Mutating a nanobody against a winged helix-turn-helix regulator

The site on this winged helix-turn-helix transcriptional regulator from Streptomycetaceae posed a mixed chemical problem. A binder had to cover an aromatic loop while accommodating acidic and basic side chains on the surrounding loop and helices.

Target sequence: MPDRIGRWRRRGSDGDQGRQRDGSSEYLQRNPEKFPMADSDRFLQGIHDVRHLISGEWTWDVLVTLHGGPLHYTILLDAIQSKQNGSGWPGKKHNYLRDGTLNRTLRRLEQGDLVKHNRETEFPYRSAYELTPPAKELLTAMVPVVVWAESNADLVEHARQRRRAEKSGGD

Starting nanobody (VHH): QVQLVESGGGLVQAGDSLRLSCAASGRTSSIHAMGWFRQAPGKERERVASILIKEGRTDYADSVKGRFTISRDNAKRTLYLQMNTLKPEDTAVYYCAASTYDGELYWGQGTQVTVSS

Backbone model:
């Protein structure tokens, strides 16, 4: 079970003469002098891969909502719409999730194997969307990032407020 | 929240035709599939025919294919089963069923069809 995504900055490791990479382990137990330096290209590639897999304004809403189990399309749509949550960030007002947008989001997530669409082939033809095992693992892997955001709530709120002030034409 | 009422059953002779109707009421816009099922004495309920509302795709049990036709009047929210060339083995209570997008399943009370030799 992946439990962490490393956030270590590069460390100067001037004494390493071998030019060998430390190995494939991404999350060596807090060995920052070697892990960040030895794995920086791999870490950056992983960040890029994740960014591309989870692109889209509503992707996290869909993934988090489906974490509670499989849902029919209309139930999923209603669950997201009824929250009336915005992220609190400026730039895009709280858009009501539209049918077409959810459909495109689900299609993209299916293409990336993060969501599957289960359909019965006989009456009653039940149909539901469900997280794949990799998607569940991804949500679990995001927990430390969410904890970091919560632990830095003042930083996050201050950044949101400054961004709002800029969008409102400055004060 | 969906109510289904069947009609059109009765006693007929082998070779005759009957048309069953199923009137749907309530939140009928939530229905994505409908079907006809039947249960003969001492047997389990079996699918006779079904239809996906948006796609229009129909499916039939092998025992009725070519003799029965399922259809729907979208304006009236009524499901039909045209039963031609009836046989004694078609004798059963016929049930209308509906499946909704949110996964709920609704049944009518049934209508008796009896086909005598």
């Amino acid at each position: 079970m992946p439990d962490r995504i490393g956030r270590w900055r590069r460390r100067g490791s001037d004494g390493d003469q071998g030019r060998q990479r430390d190995g494939s382990s991404e999350y060596l137990q807090r060995n920052p002098e070697k892990f960040p330096m030895a794995d920086s290209d791999r870490f950056l590639q992983g960040i890029h891969d994740v960014r591309h897999l989870i692109s889209g304004e509503w992707t996290w809403d869909v993934l988090v909502t489906l974490h509670g189990g499989p849902l029919h399309y209309t139930i999923l749509l209603d669950a997201i719409q009824s929250k009336q949550n915005g992220s609190g960030w400026p730039g895009k007002k709280h858009n009501y999730l539209r049918d077409g947008t959810l459909n495109r989001t689900l299609r993209r997530l299916e293409q990336g194997d993060l969501v599957k669409h289960n359909r019965e082939t006989e009456f009653p033809y039940r149909s539901a969307y469900e997280l794949t095992p990799p998607a569940k693992e991804l949500l679990t892997a995001m927990v430390p990032v969410v904890v970091w955001a919560e632990s830095n709530a003042d930083l996050v709120e201050h950044a949101r407020q400054r961004r709002r002030a800029e969008k409102s034409g400055g004060d | 929240q969906v109510q289904l009422v069947e009609s059109g059953g009765g006693l007929v002779q082998a070779g005759d035709s009957l048309r069953l109707s199923c009137a749907a009421s309530g939140r009928t816009s939530s229905i994505h599939a409908m079907g006809w099922f039947r249960q003969a004495p001492g047997k389990e309920r079996e699918r006779v025919a079904s239809i996906l509302i948006k796609e229009g795709r129909t499916d039939y049990a092998d025992s009725v294919k070519g003799r029965f036709t399922i259809s729907r009047d979208n304006a009236k929210r009524t499901l039909y089963l045209q039963m031609n060339t009836l046989k004694p083995e078609d004798t059963a209570v016929y049930y209308c069923a509906a499946s909704t997008y949110d996964g709920e399943l609704y049944w009518g009370q049934g209508t008796q069809v009896t086909v005598s030799s």

All structures and binding outcomes were computational estimates, and none was measured. Numbering runs sequentially along each chain, without an antibody scheme.

Initially, binder A33, F37, S50, A97, S99 and L105 surrounded target F123, while binder S50 and D59 hydrogen-bonded to target Y125. Each step was compared with the current lead, beginning with this design.

Step 1. K54R with S99E decreased predicted affinity. In CDR3, S99 had touched target F123 and P124 and hydrogen-bonded to the P124 backbone, whereas CDR2 residue K54 had no stable contact. The variant could not be placed reliably, leaving the loss unexplained, and was discarded.

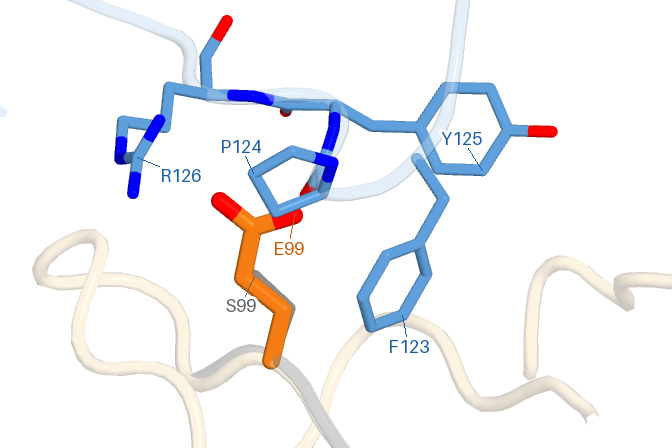
S99E overlaid on the earlier pose near target F123, P124, Y125 and R126, with the old side chain gray, the new one orange and target residues blue. These views use one predicted model apiece and draw its polar contacts as dashes; only those that persist from model to model count as bonds in the text.

Step 2. K54R, D102R and G103E together increased predicted affinity. In CDR3, R102 traded the aspartate's contact with target I75 for packing against target Y73 and a salt bridge to target D99. Binder E103 hydrogen-bonded to target H72, which glycine had only grazed. These gains plausibly outweighed placing binder R54 near the similarly charged target R107. All three mutations were retained.

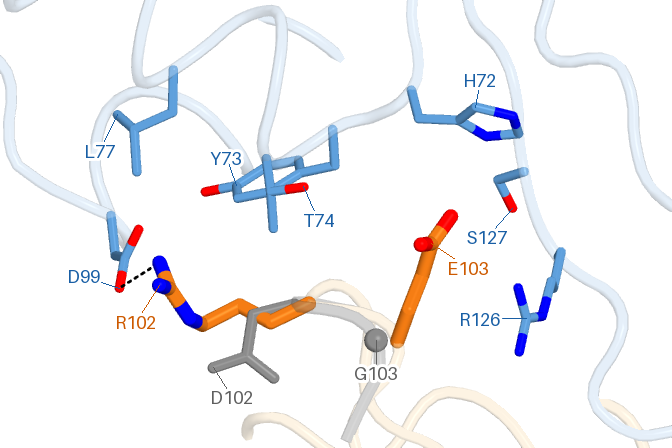
D102R and G103E near target H72, Y73, D99 and R126, with the old binder overlaid on the new pose.

Step 3. S99E alone outperformed the current lead in silico and was kept. Glutamate preserved packing on target F123 and P124, reached Y125, and replaced the P124 backbone hydrogen bond with bonds to the Y125 and R126 backbone. Its longer reach probably suited this loop's amide groups. Framework R47 also gained a salt bridge to target E122. Since this variant differed from that of step 1 only at 102 and 103, the benefit apparently depended on those positions.

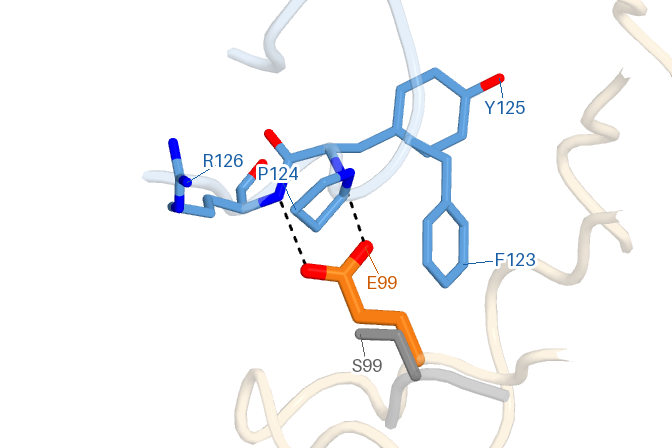
S99E beside target F123, P124, Y125 and R126.

Step 4. H32D, R54K and E103D were expected to enhance affinity and were carried forward. CDR1 position 32 made only marginal contact before and after. Binder K54 formed a salt bridge with target E110, as did binder R27 with target D99, while binder D103 lost target H72 but kept R126 and the S127 backbone. Better charge matching may have helped, although no mutation was isolated.

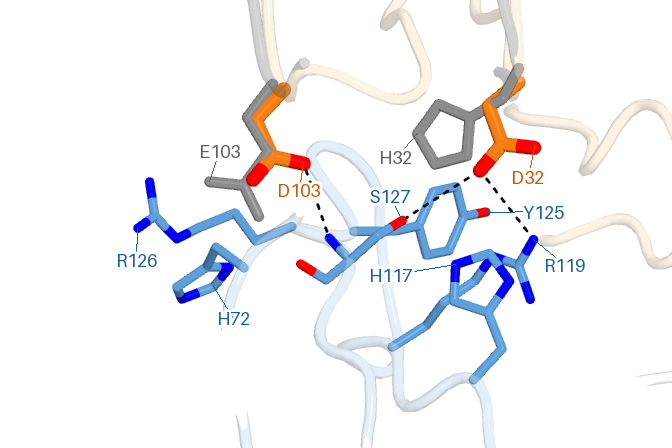
E103D and H32D near target H72, H117, R119, R126 and S127.

Step 5. Predicted affinity fell with S29D, R57K and E99A, which were dropped. Binder positions 29 and 57 had little or no target contact in either form. Alanine at 99 still touched target F123 and P124 but lost Y125 and both backbone hydrogen bonds, the likeliest cause of the decline.

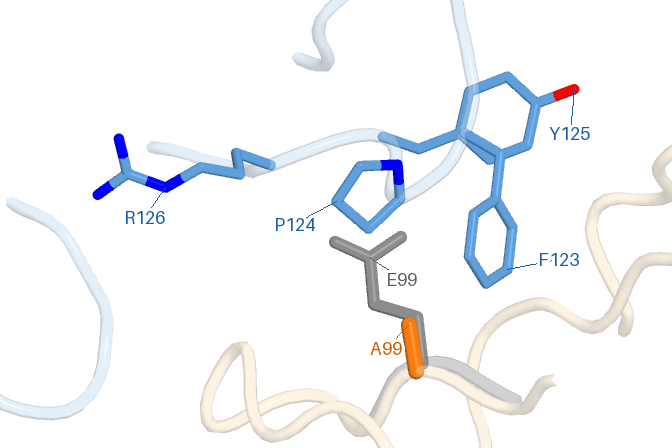
E99A beside target F123, P124, Y125 and R126.

Step 6. D32Y underperformed by a wide margin in silico and was rejected. Tyrosine packed against target H72 and Y125, where aspartate had merely brushed H117 and S127. However, the pose shifted, breaking the bonds from binder S50 to target Y125 and from binder R27 to target D99. Added bulk, lost charge or both may have been responsible.

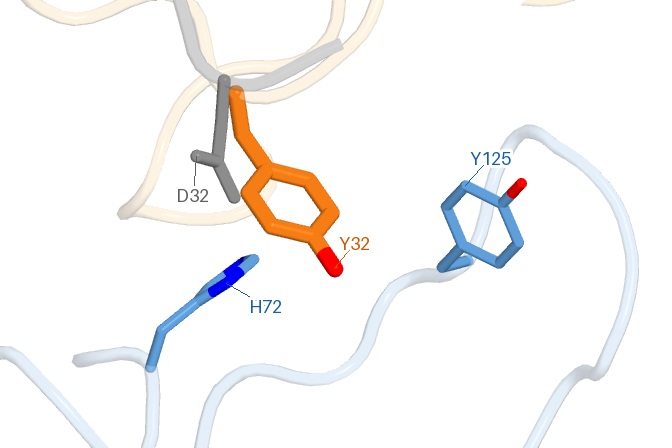
D32Y near target H72 and Y125, with the old binder overlaid on the new pose.

Step 7. A33V, L52F and Y101S sharply decreased predicted affinity and were discarded. No dependable pose emerged. Binder A33 and L52 had both rested against target Y125, so larger residues may have crowded it. Serine also removed the CDR3 ring that had packed on target Y73, D99 and N103 and hydrogen-bonded to D99.

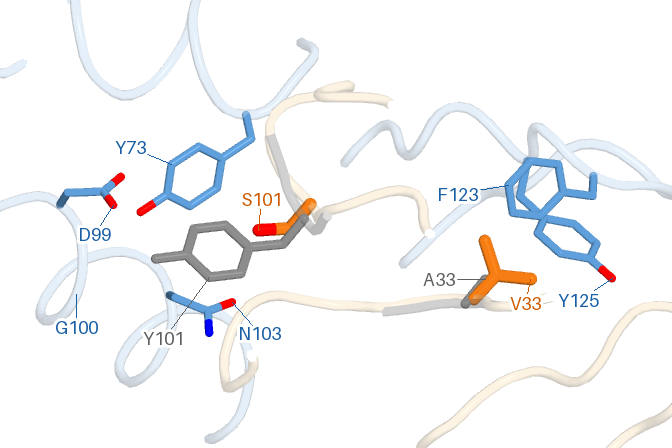
Y101S and A33V overlaid on the earlier pose near target Y73, D99, N103, F123 and Y125.

Step 8. R27K with R102N was expected to reduce affinity, so the current lead stood. Both arginines had formed salt bridges with target D99. Binder K27 made no lasting contact and N102 touched only target Y73, suggesting a cost to leaving that carboxylate without either partner.

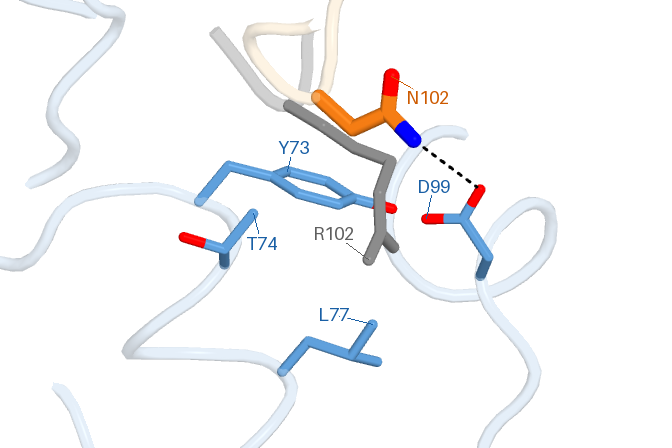
R102N near target Y73, T74, L77 and D99.

Step 9. A97I with Y101P caused a large drop in predicted affinity and was not kept. The complex could not be modelled with confidence. Isoleucine may have overfilled the space where binder A97 met target F123, while proline removed tyrosine's ring and hydroxyl and probably constrained CDR3.

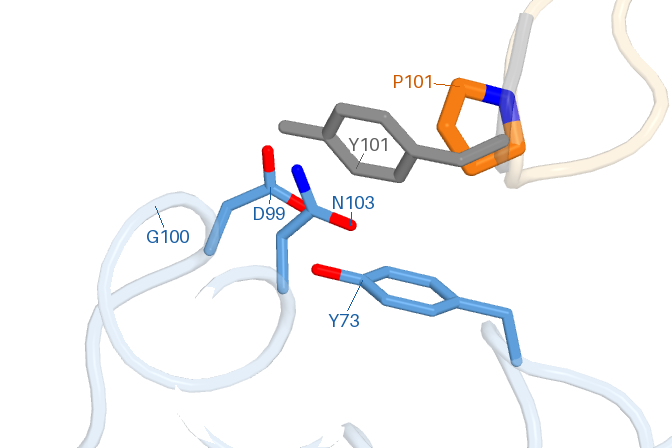
Y101P near target Y73, D99, G100 and N103.

Step 10. E99S and R102Y together underperformed severely in silico and were rejected. Serine reverted to the target P124 backbone bond, giving up those to Y125 and R126. Tyrosine packed on target Y73 and D99 but lost T74 and could not form the salt bridge. Weakening two polar anchors at once probably explained the result.

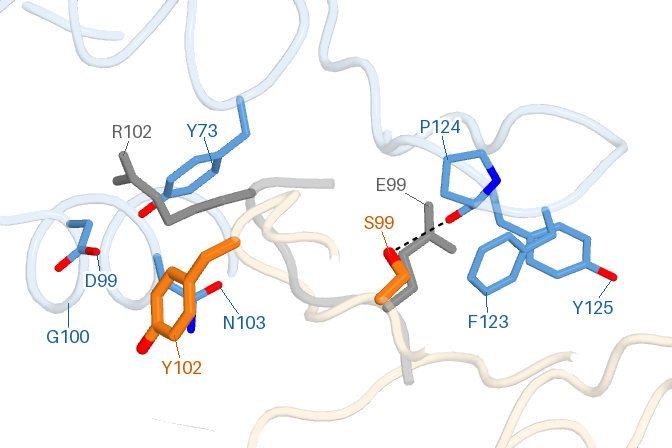
R102Y and E99S near target Y73, D99, F123, P124 and Y125.

Step 11. D32R, S50G and L105K greatly decreased predicted affinity, yielded no reliable pose and were dropped. Glycine removed the CDR2 hydroxyl bonded to target Y125, and lysine put charge where leucine had covered target F123 and P124. Binder R32 may also have been repelled by target R119. These possible costs could not be separated.

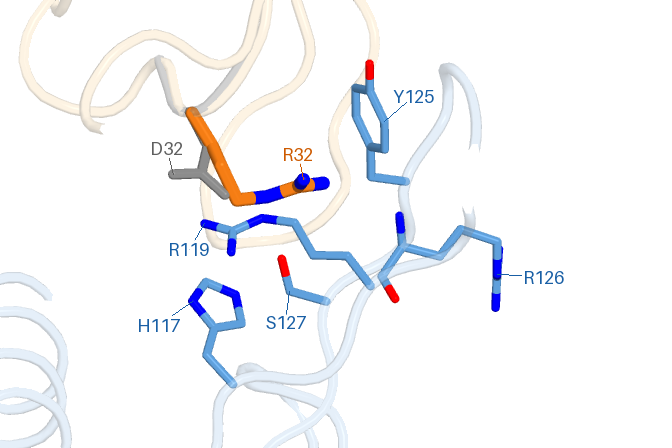
D32R overlaid on the earlier pose near target H117, R119, Y125 and S127.

Step 12. D32M, G35L and L52F were expected to reduce affinity steeply and were set aside. The binding geometry was uncertain. All three added bulk, including at CDR1 residue G35, which had lain just beside target F123, and at L52, which had contacted target R119 and Y125. Crowding was therefore plausible, as was a penalty for losing aspartate's charge.

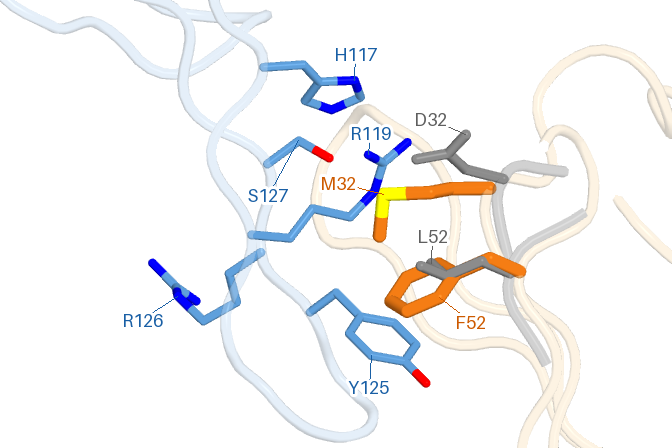
L52F and D32M overlaid on the earlier pose near target H117, R119, Y125 and R126.

Step 13. D32Q decreased predicted affinity and was not adopted. Glutamine gained hydrogen bonds to target R119 and S127, so direct contacts did not explain the loss. Together with the tyrosine, arginine and methionine variants, this suggested that a small, negative side chain suited these basic surroundings.

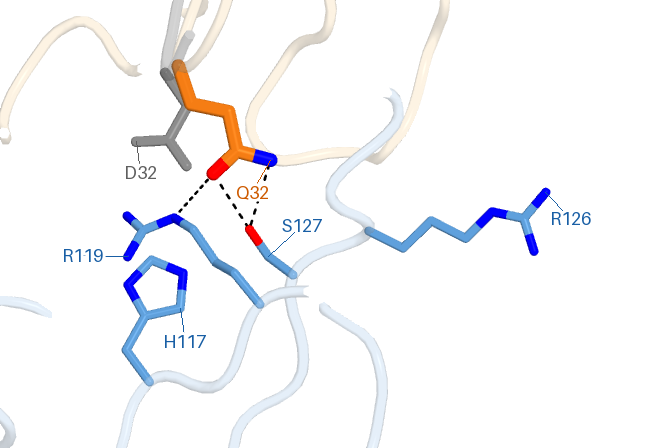
D32Q near target H117, R119, R126 and S127.

Step 14. Y101F with R102Y fell far below the current lead in predicted affinity and was discarded. Lacking the hydroxyl, binder F101 lost its hydrogen bond to target D99 and touched only target N103. Binder Y102 retained arginine's packing partners and hydrogen-bonded to target D99, but this neutral bond apparently could not offset losing both the salt bridge and Y101's contacts.

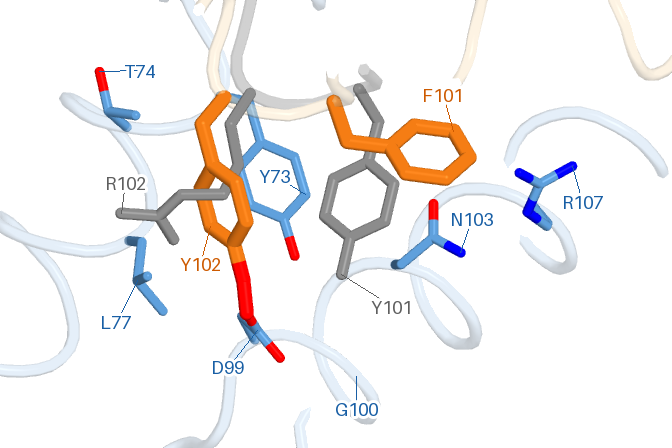
R102Y and Y101F near target Y73, T74, D99 and N103.

Step 15. D103E with E104D increased predicted affinity and became the current lead. Binder E103 kept the bond to the target S127 backbone, regained the hydrogen bond to H72 and added a salt bridge to R126. Position 104 had no persistent contact in either form, so glutamate's extra reach at 103 was the likelier, though unisolated, cause.

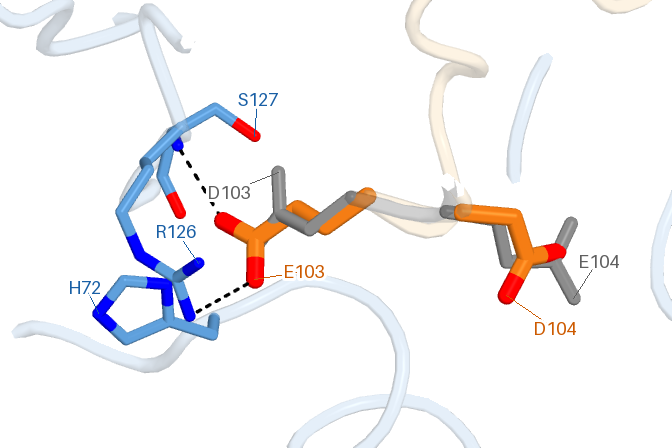
D103E and E104D near target H72, R126 and S127.

Step 16. L52K with R102Y markedly underperformed in silico and was rejected. No credible pose was obtained. Lysine replaced a leucine packed against target R119 and Y125, possibly introducing repulsion, while tyrosine removed the charge paired with target D99.

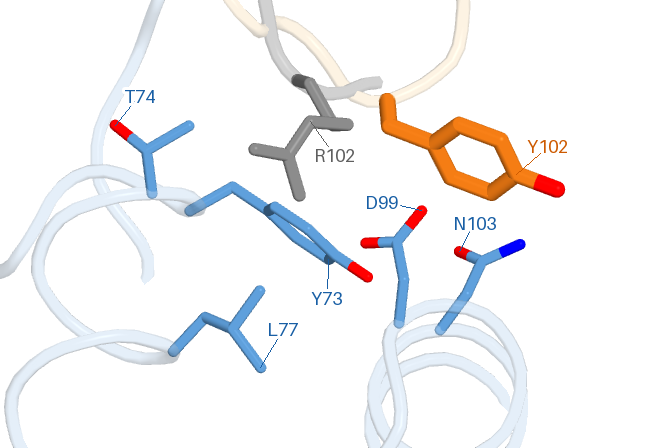
R102Y near target Y73, T74, L77, D99 and N103.

The best design came from step 15 and had far higher predicted affinity than the start. It carried H32D, S99E, D102R, G103E and E104D. In its confidently modelled interface, binder D32 formed salt bridges with target R107 and R119.

Final sequence: QVQLVESGGGLVQAGDSLRLSCAASGRTSSIDAMGWFRQAPGKERERVASILIKEGRTDYADSVKGRFTISRDNAKRTLYLQMNTLKPEDTAVYYCAAETYREDLYWGQGTQVTVSS

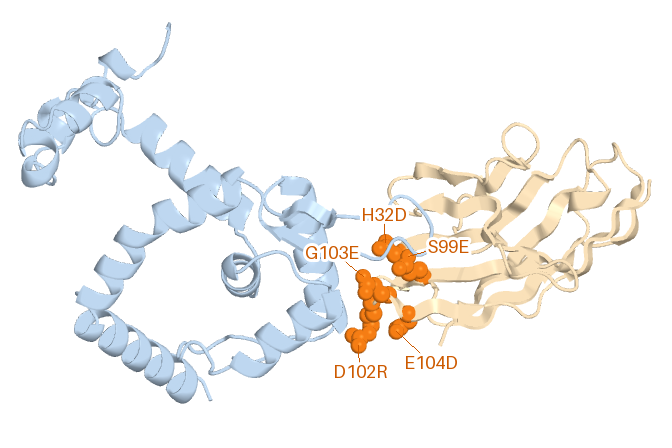
The final complex, with the target pale blue, the binder pale orange and side chains differing from the start as orange spheres.

The predictions favored a compact surface around target F123 and Y125, built from small binder residues at 33, 35 and 97, hydrophobic F37, L52 and L105, and the S50 hydroxyl. Around it, they favored glutamate at binder 99 for the target loop's backbone, glutamate at 103 for target H72 and R126, and aspartate at 32 near the target's arginines. Target D99 was best served by binder Y101 and R102, which supplied a hydroxyl and a positive charge. Changes to avoid were bulk around the aromatic loop, lysine at binder 52 or 105, and replacement of these polar partners, although only the preferences at 32 and 99 were tested by single mutations.